# Nanobody variants against an HTH gntR-type domain

The site on this HTH gntR-type domain-containing protein from Actinomycetes posed a problem of mixed chemistry. Aliphatic side chains lay among polar and charged ones, and much of the surface was loop. A binder had to cover the nonpolar parts while giving the polar groups partners to replace the water they lost. Every structure and binding outcome described here was predicted by computation, and none was measured.

Target sequence: MIDHEGPTPLYVQVADAVAARINTGELLPNRPIPSENQLVQEYGVARGTARKAIQLLRERGLVITVVGRGTYVAASTDGQAPAH

Starting nanobody (VHH): QVQLQESGGGLVQAGGSLRLSCTTSGFNLNFYVLSWFRQAPGEEREFVGAIEISDGSTDYADSVKGRFTISRDNAKNTFYLQMNSLKTEDTAVYYCAAGYRGSGLSRDPSKYEYWGQGTQVTVSS

Predicted starting complex, target first:
């Protein structure tokens, strides 16, 4: 749930919501997360906010961006390298 | 619902041992670092040790190195702090905490997003 009036920046709230979906297993390792456009639609935020949320998820080590393919939940195996 | 809860604290004589537990729920733990901190009355929280869940690597404060060991029970999402050769200066409230693995094995409490309630360890002489 996004709180537009609270002290927590919206992009942090979106990042935390996506992280929760990774924690529950709704979003699986090596599978895509919602695109920027899908995050805009799902959470009712501006595109720049969705972009910042994805950047925060990358900094936290939860997702990787694959040029030309999109953003994926990071591998859960040792070393962060592709498991294969 | 992400939660951490410590248990196993108590009173122990100097030179003795104690094992603390941290029970986790609601985490996909491979994306996290788990750490132990402690806080004596009137002092700031002090780093004790941390474990990177995905690869098992660890870091320990110099004051506890060789005496304390972090381990995990994968089947139950439970982490342990085995404390040996306890000293009166180890007396504190002990906290487990979880931070995102992108921060690494940080000694900085501000890098940890989730905290337990703490468990008291008292070491008598």
């Amino acid at each position: 749930m996004i709180d537009h009036e609270g002290p927590t920046p919206l992009y942090v709230q979106v990042a935390d919501a996506v992280a929760a979906r990774i924690n529950t297993g709704e979003l699986l390792p090596n599978r895509p997360i919602p695109s920027e456009n899908q995050l805009v639609q799902e959470y009712g935020v501006a595109r720049g906010t969705a972009r910042k949320a994805i950047q925060l998820l990358r900094e936290r080590g939860l997702v990787i961006t694959v040029v030309g393919r999109g953003t994926y939940v990071a591998a859960s195996t040792d070393g962060q390298a592709p498991a294969h | 619902q992400v939660q951490l809860q410590e248990s196993g604290g108590g009173l122990v004589q100097a030179g003795g041992s104690l094992r603390l537990s941290c029970t986790t729920s609601g985490f996909n733990l491979n994306f996290y670092v788990l750490s132990w901190f402690r806080q004596a009355p009137g002092e700031e929280r002090e780093f004790v040790g941390a474990i990177e869940i995905s690869d098992g690597s660890t870091d320990y404060a110099d004051s506890v190195k060789g005496r304390f060991t972090i381990s995990r029970d994968n089947a139950k999402n439970t982490f342990y702090l085995q404390m040996n050769s306890l000293k009166t200066e180890d007396t504190a409230v002990y906290y487990c905490a979880a931070g995102y693995r992108g921060s690494g094995l940080s000694r900085d409490p501000s890098k940890y997003e989730y905290w337990g309630q703490g468990t008291q360890v008292t070491v008598s002489s």

Residues are numbered sequentially along each chain, not by an antibody scheme. Each variant was compared with its parent, the best design up to that point.

## The CDR loops and the target's R60 and S76 regions

The paired F31->Y and G102->D change hurt predicted binding. In the parent, F31 of CDR1 lay against the target's I22, V73, A74 and S76, while G102 of CDR3 shared a backbone-to-backbone hydrogen bond with target R60. The variant could not be placed reliably, so neither mutation could be singled out, and both were dropped.

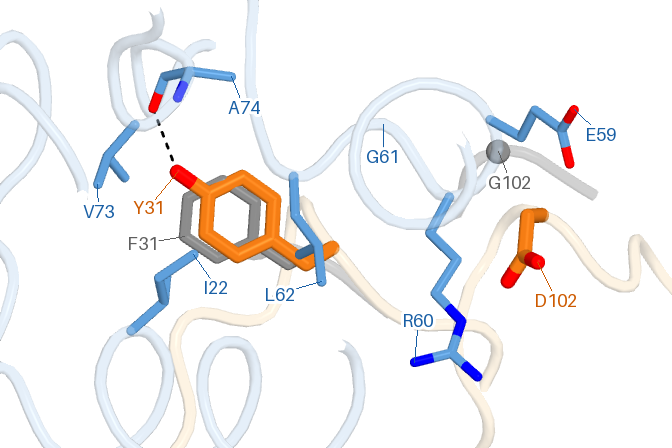
F31->Y and G102->D near target I22, R60, V73 and A74, with old side chains gray, new ones orange and target residues blue. Here and below, any dashes link polar atoms that lie close in one sampled model; only those that persist from model to model count as bonds in the text.

When N30->S was put into CDR1, predicted affinity held. Asparagine had rested against target S76, and serine hydrogen-bonded to it instead. The two small polar side chains apparently offered an even trade, and N30 stayed.

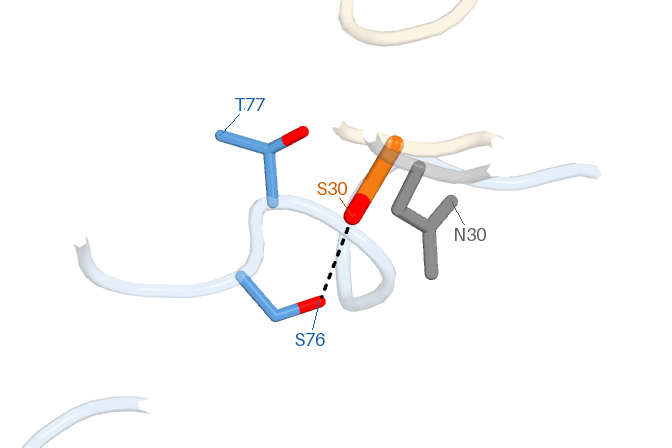
N30->S beside target S76 and T77.

In simulations of the complex, the S54->K variant bound about as favorably as the parent. S54 of CDR2 had only grazed target D78, and lysine settled against target G79. No salt bridge to D78 appeared, which may be why the added charge brought nothing. Serine was retained.

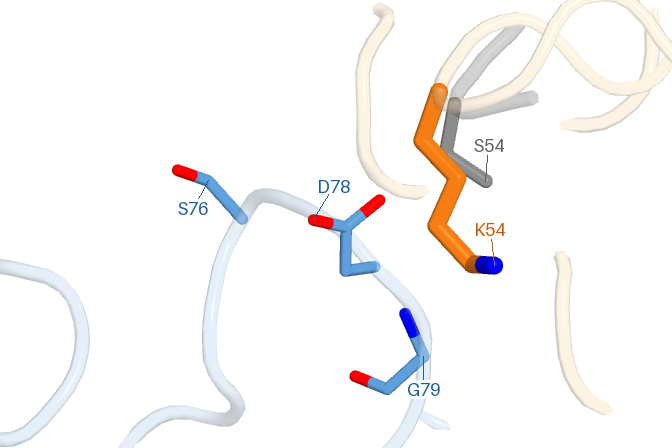
S54->K near target S76, D78 and G79.

With E52->S and S103->Y together, predicted affinity was seemingly higher than the parent's. Position 52 in CDR2 had no consistent target contact before or after. In CDR3, tyrosine packed against target R60 where serine had lacked a steady partner, and binder R101 gained a hydrogen bond to the backbone of target S76. Aromatic rings suit arginine's long chain and flat, charged end, although the two mutations were never separated. Both were carried forward.

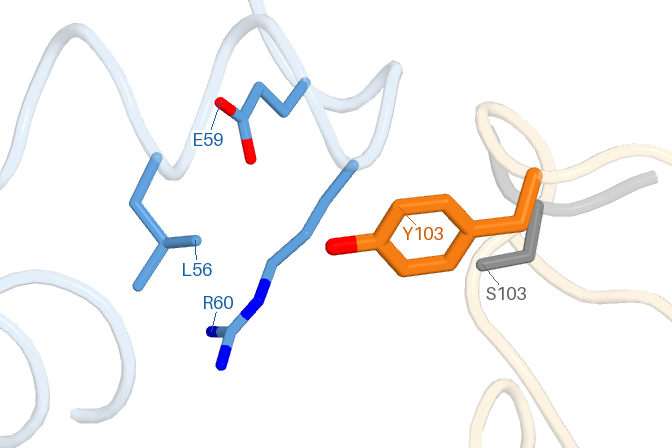
S103->Y beside target L56, E59 and R60.

## CDR2 and the target's D78

The D55->N change helped predicted binding. The binder's aspartate had made only glancing contact with target D78 and Q80, whereas asparagine hydrogen-bonded to D78. An amide of similar size probably removed repulsion between two acids while supplying a donor. This variant became the parent.

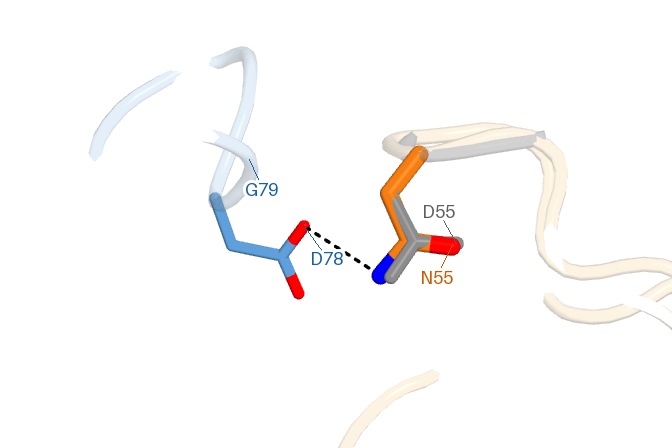
D55->N beside target D78 and G79.

Putting S54->T into the binder lowered predicted affinity. In this parent S54 hydrogen-bonded to target D78, but threonine lost that bond and merely brushed target S76. Its extra methyl group may have turned the hydroxyl away, and S54 was kept.

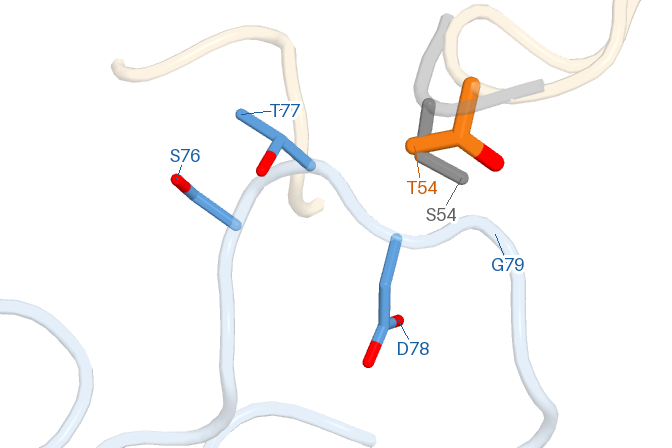
S54->T near target S76 through G79.

## CDR1 and CDR3 at the target's helices and C-terminal loop

In simulations, the variant carrying Y32->I and G102->N bound far less favorably than the parent. Y32 of CDR1 had both packed against and hydrogen-bonded to target N23, and G102 had bonded to the backbone of target R60. With both helix contacts altered, no dependable arrangement emerged, and the pair was discarded.

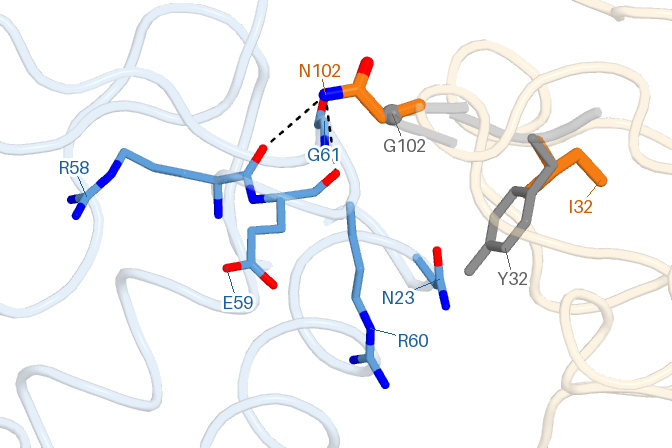
Y32->I and G102->N near target N23, E59, R60 and G61.

The predicted affinity of the G26->Y and Y32->R variant was much lower than the parent's. G26 of CDR1 had scarcely reached target N23, the partner of Y32. Flexible arginine may have been a poor substitute for a ring, but the complex was too uncertain to separate that from the bulk added at position 26. Neither was kept.

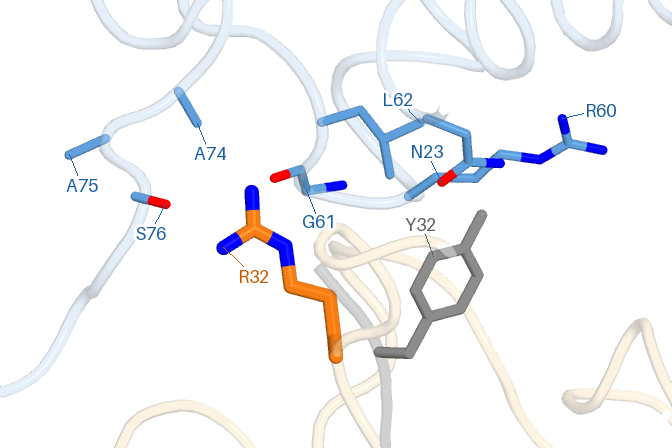
Y32->R overlaid on the parent's pose, near target N23, R60 and L62.

Combining R101->Q with G102->D hurt predicted binding badly. R101 of CDR3 had hydrogen-bonded to the backbone of target A75 and S76, next to the bond between G102 and target R60. The variant had no well-defined position and was rejected. All three variants that replaced G102 fared worse, perhaps because the loop needed glycine's flexibility, but each carried a second mutation.

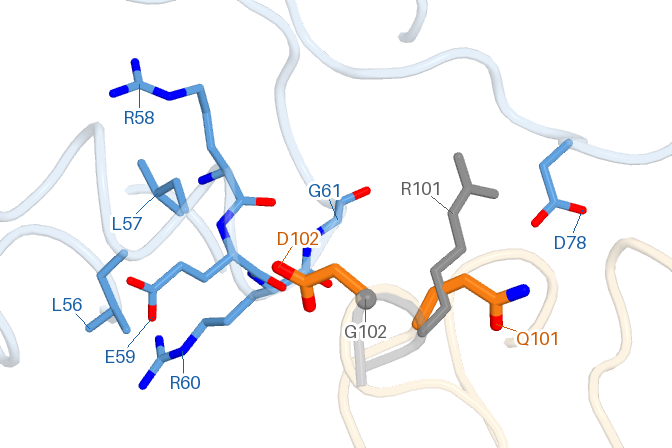
R101->Q and G102->D overlaid on the parent's pose, near target E59, R60 and D78.

When R101->D was introduced alone, predicted affinity fell sharply. Arginine's bonds to target A75 and S76 gave way to a complex that could not be modelled with confidence. Aspartate cannot donate hydrogen bonds to backbone carbonyls, and it may also have been repelled by target D78. R101 stayed.

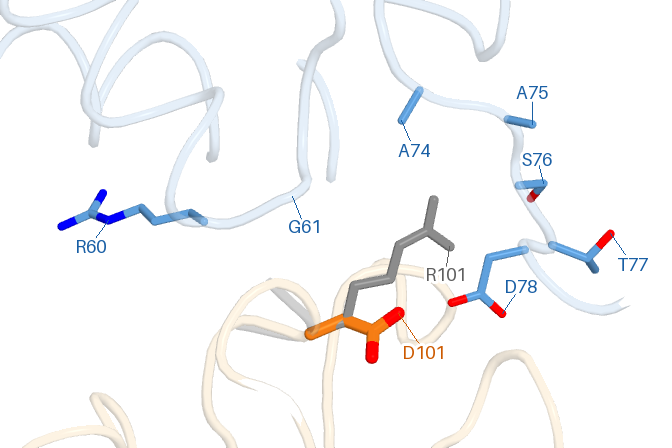
R101->D overlaid on the parent's pose, near target A75, S76 and D78.

Modelled on its own, Y32->I bound less favorably than the parent. Isoleucine made no lasting target contact, giving up tyrosine's packing and hydrogen bond at target N23. Binder N28 also lost its backbone hydrogen bond to N23. A new salt bridge between binder E113 and target R60 evidently did not compensate, so Y32 remained.

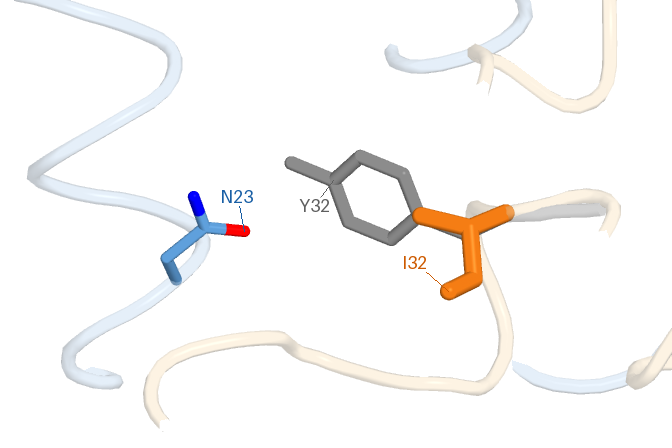
Y32->I beside target N23.

With Y32->N and Y103->F, computed affinity was far below the parent's. The two tyrosines had engaged target N23 and R60 respectively, and no trustworthy pose was found for their replacements. Phenylalanine preserved a ring while asparagine did not, making position 32 the likelier cause, though this was not isolated. Both tyrosines were retained.

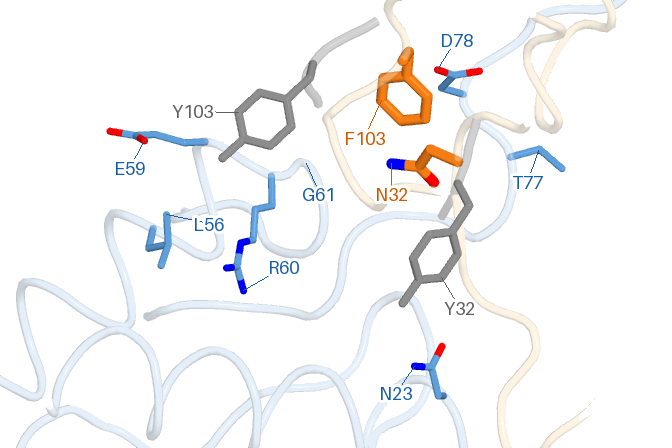
Y32->N and Y103->F overlaid on the parent's pose, near target N23, E59 and R60.

## The target's aliphatic patch and its borders

The F31->Y and Y100->P change weakened predicted binding. Y31 kept phenylalanine's contacts with target I22, L62, V73, A74 and A75, adding S76 and a hydrogen bond to the A74 backbone. In CDR3, proline still touched target R60 but lost the contact Y100 had made with L62. Reduced nonpolar cover, a constrained loop or the cost of burying a hydroxyl could each have outweighed the new bond. The parent stood.

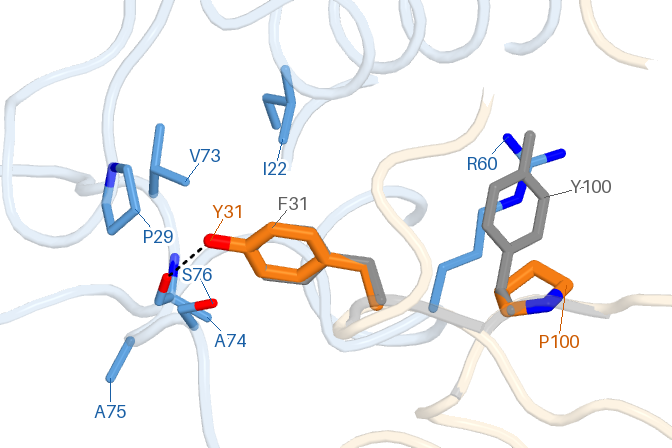
F31->Y and Y100->P among target I22, R60, V73, A74 and S76.

When N28->H went into CDR1, predicted affinity rose. Histidine preserved the backbone hydrogen bond and packing with target N23 and also reached target P29, while binder F31 gained contact with target S76. The imidazole ring plausibly offered proline a broader face than the amide had. This variant became the parent.

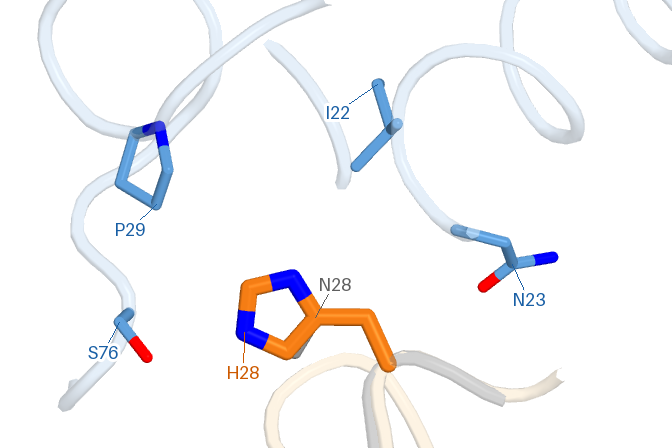
N28->H near target I22, N23, P29 and S76.

In simulations, the Y100->E variant bound much less favorably than the parent. Tyrosine had covered target R60 and L62, whereas glutamate left the binder's placement unresolved. Despite the opposite charge on R60, an acid probably suited the neighboring leucine poorly. Y100 was kept.

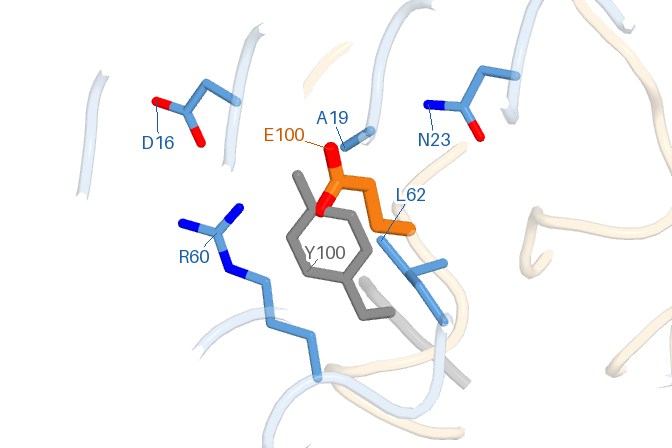
Y100->E near target D16, A19, R60 and L62.

The F27->R variant's predicted affinity was far lower than the parent's. F27 of CDR1 had hardly met target N23, while arginine packed against N23 and T24 and hydrogen-bonded to the T24 backbone. However, binder H28 lost its backbone bond to N23, and binder N30 lost its bond to target S76. Phenylalanine may have supported the shape of CDR1 from within, and it stayed.

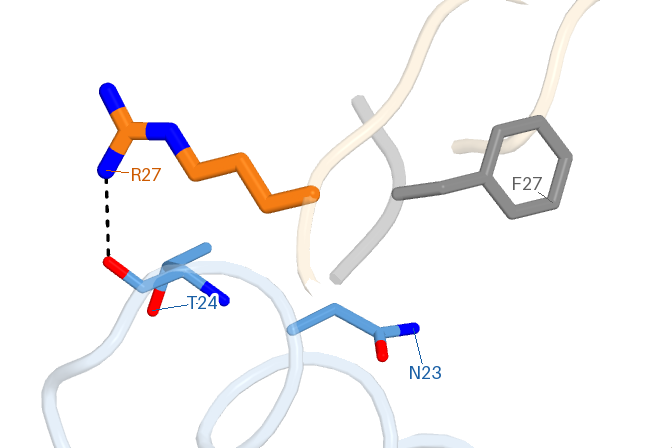
F27->R beside target N23 and T24.

The R101->Y change greatly hurt predicted binding. Arginine had bonded to the backbone of target A75 and S76 and lain against D78, but tyrosine yielded no reliable complex and was not adopted. Together with the aspartate and glutamine variants, this suggested a need for arginine's reach, multiple donors and positive charge.

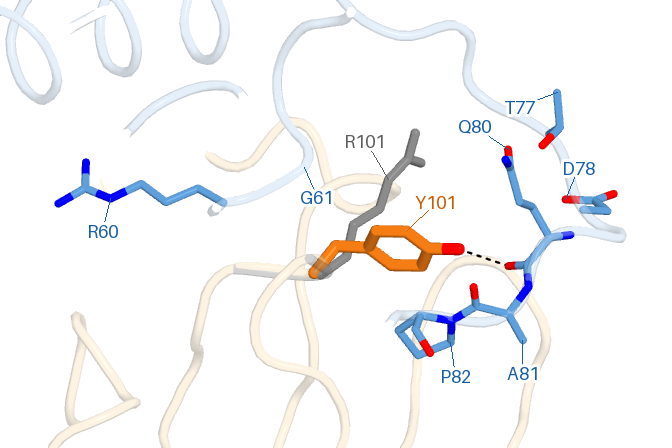
R101->Y near target R60, T77, D78 and Q80.

With Y32->T in the binder, predicted affinity fell steeply. Tyrosine's ring and hydrogen bond had engaged target N23, and the threonine variant could not be positioned with confidence. Threonine's hydroxyl probably sat too close to the backbone to substitute, though the contacts did not explain why the loss exceeded isoleucine's. The parent was unchanged.

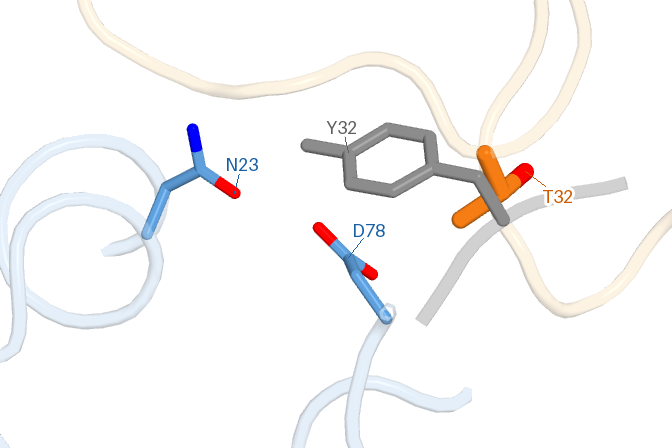
Y32->T with target N23 and D78.

## The interface as a whole

The best design carried N28->H, E52->S, D55->N and S103->Y. Its predicted binding was far better than that of the starting nanobody, and its interface was modelled with moderate confidence.

Final sequence: QVQLQESGGGLVQAGGSLRLSCTTSGFHLNFYVLSWFRQAPGEEREFVGAISISNGSTDYADSVKGRFTISRDNAKNTFYLQMNSLKTEDTAVYYCAAGYRGYGLSRDPSKYEYWGQGTQVTVSS

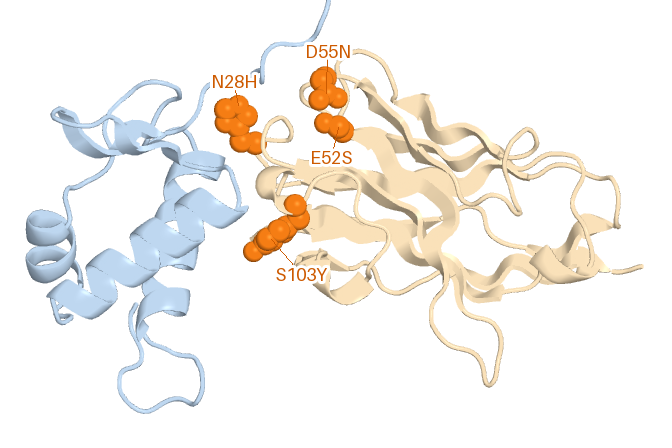
The final complex, with the target pale blue, the binder pale orange and side chains that differ from the start as orange spheres.

The predictions favored aromatic cover bordered by well-placed hydrogen bonds. In CDR1, that meant F31 on the target's aliphatic patch, Y32 at target N23 and H28 reaching target P29, with either asparagine or serine at position 30. In CDR3, it meant Y100 across target R60 and L62, Y103 beside E59 and R60, R101 at the A75 and S76 backbone, and G102 at the R60 backbone. Support for F31, G102 and Y103 came only from paired mutations. In CDR2, the small neutral donors S54 and N55 suited target D78.

The predictions disfavored acids at binder positions 55, 100 and 101, smaller side chains at 32, threonine at 54, tyrosine at 101 and arginine at 27. They favored added contacts where the existing hydrogen bonds to target N23 and the A75 to D78 loop survived, although an added contact did not guarantee a gain.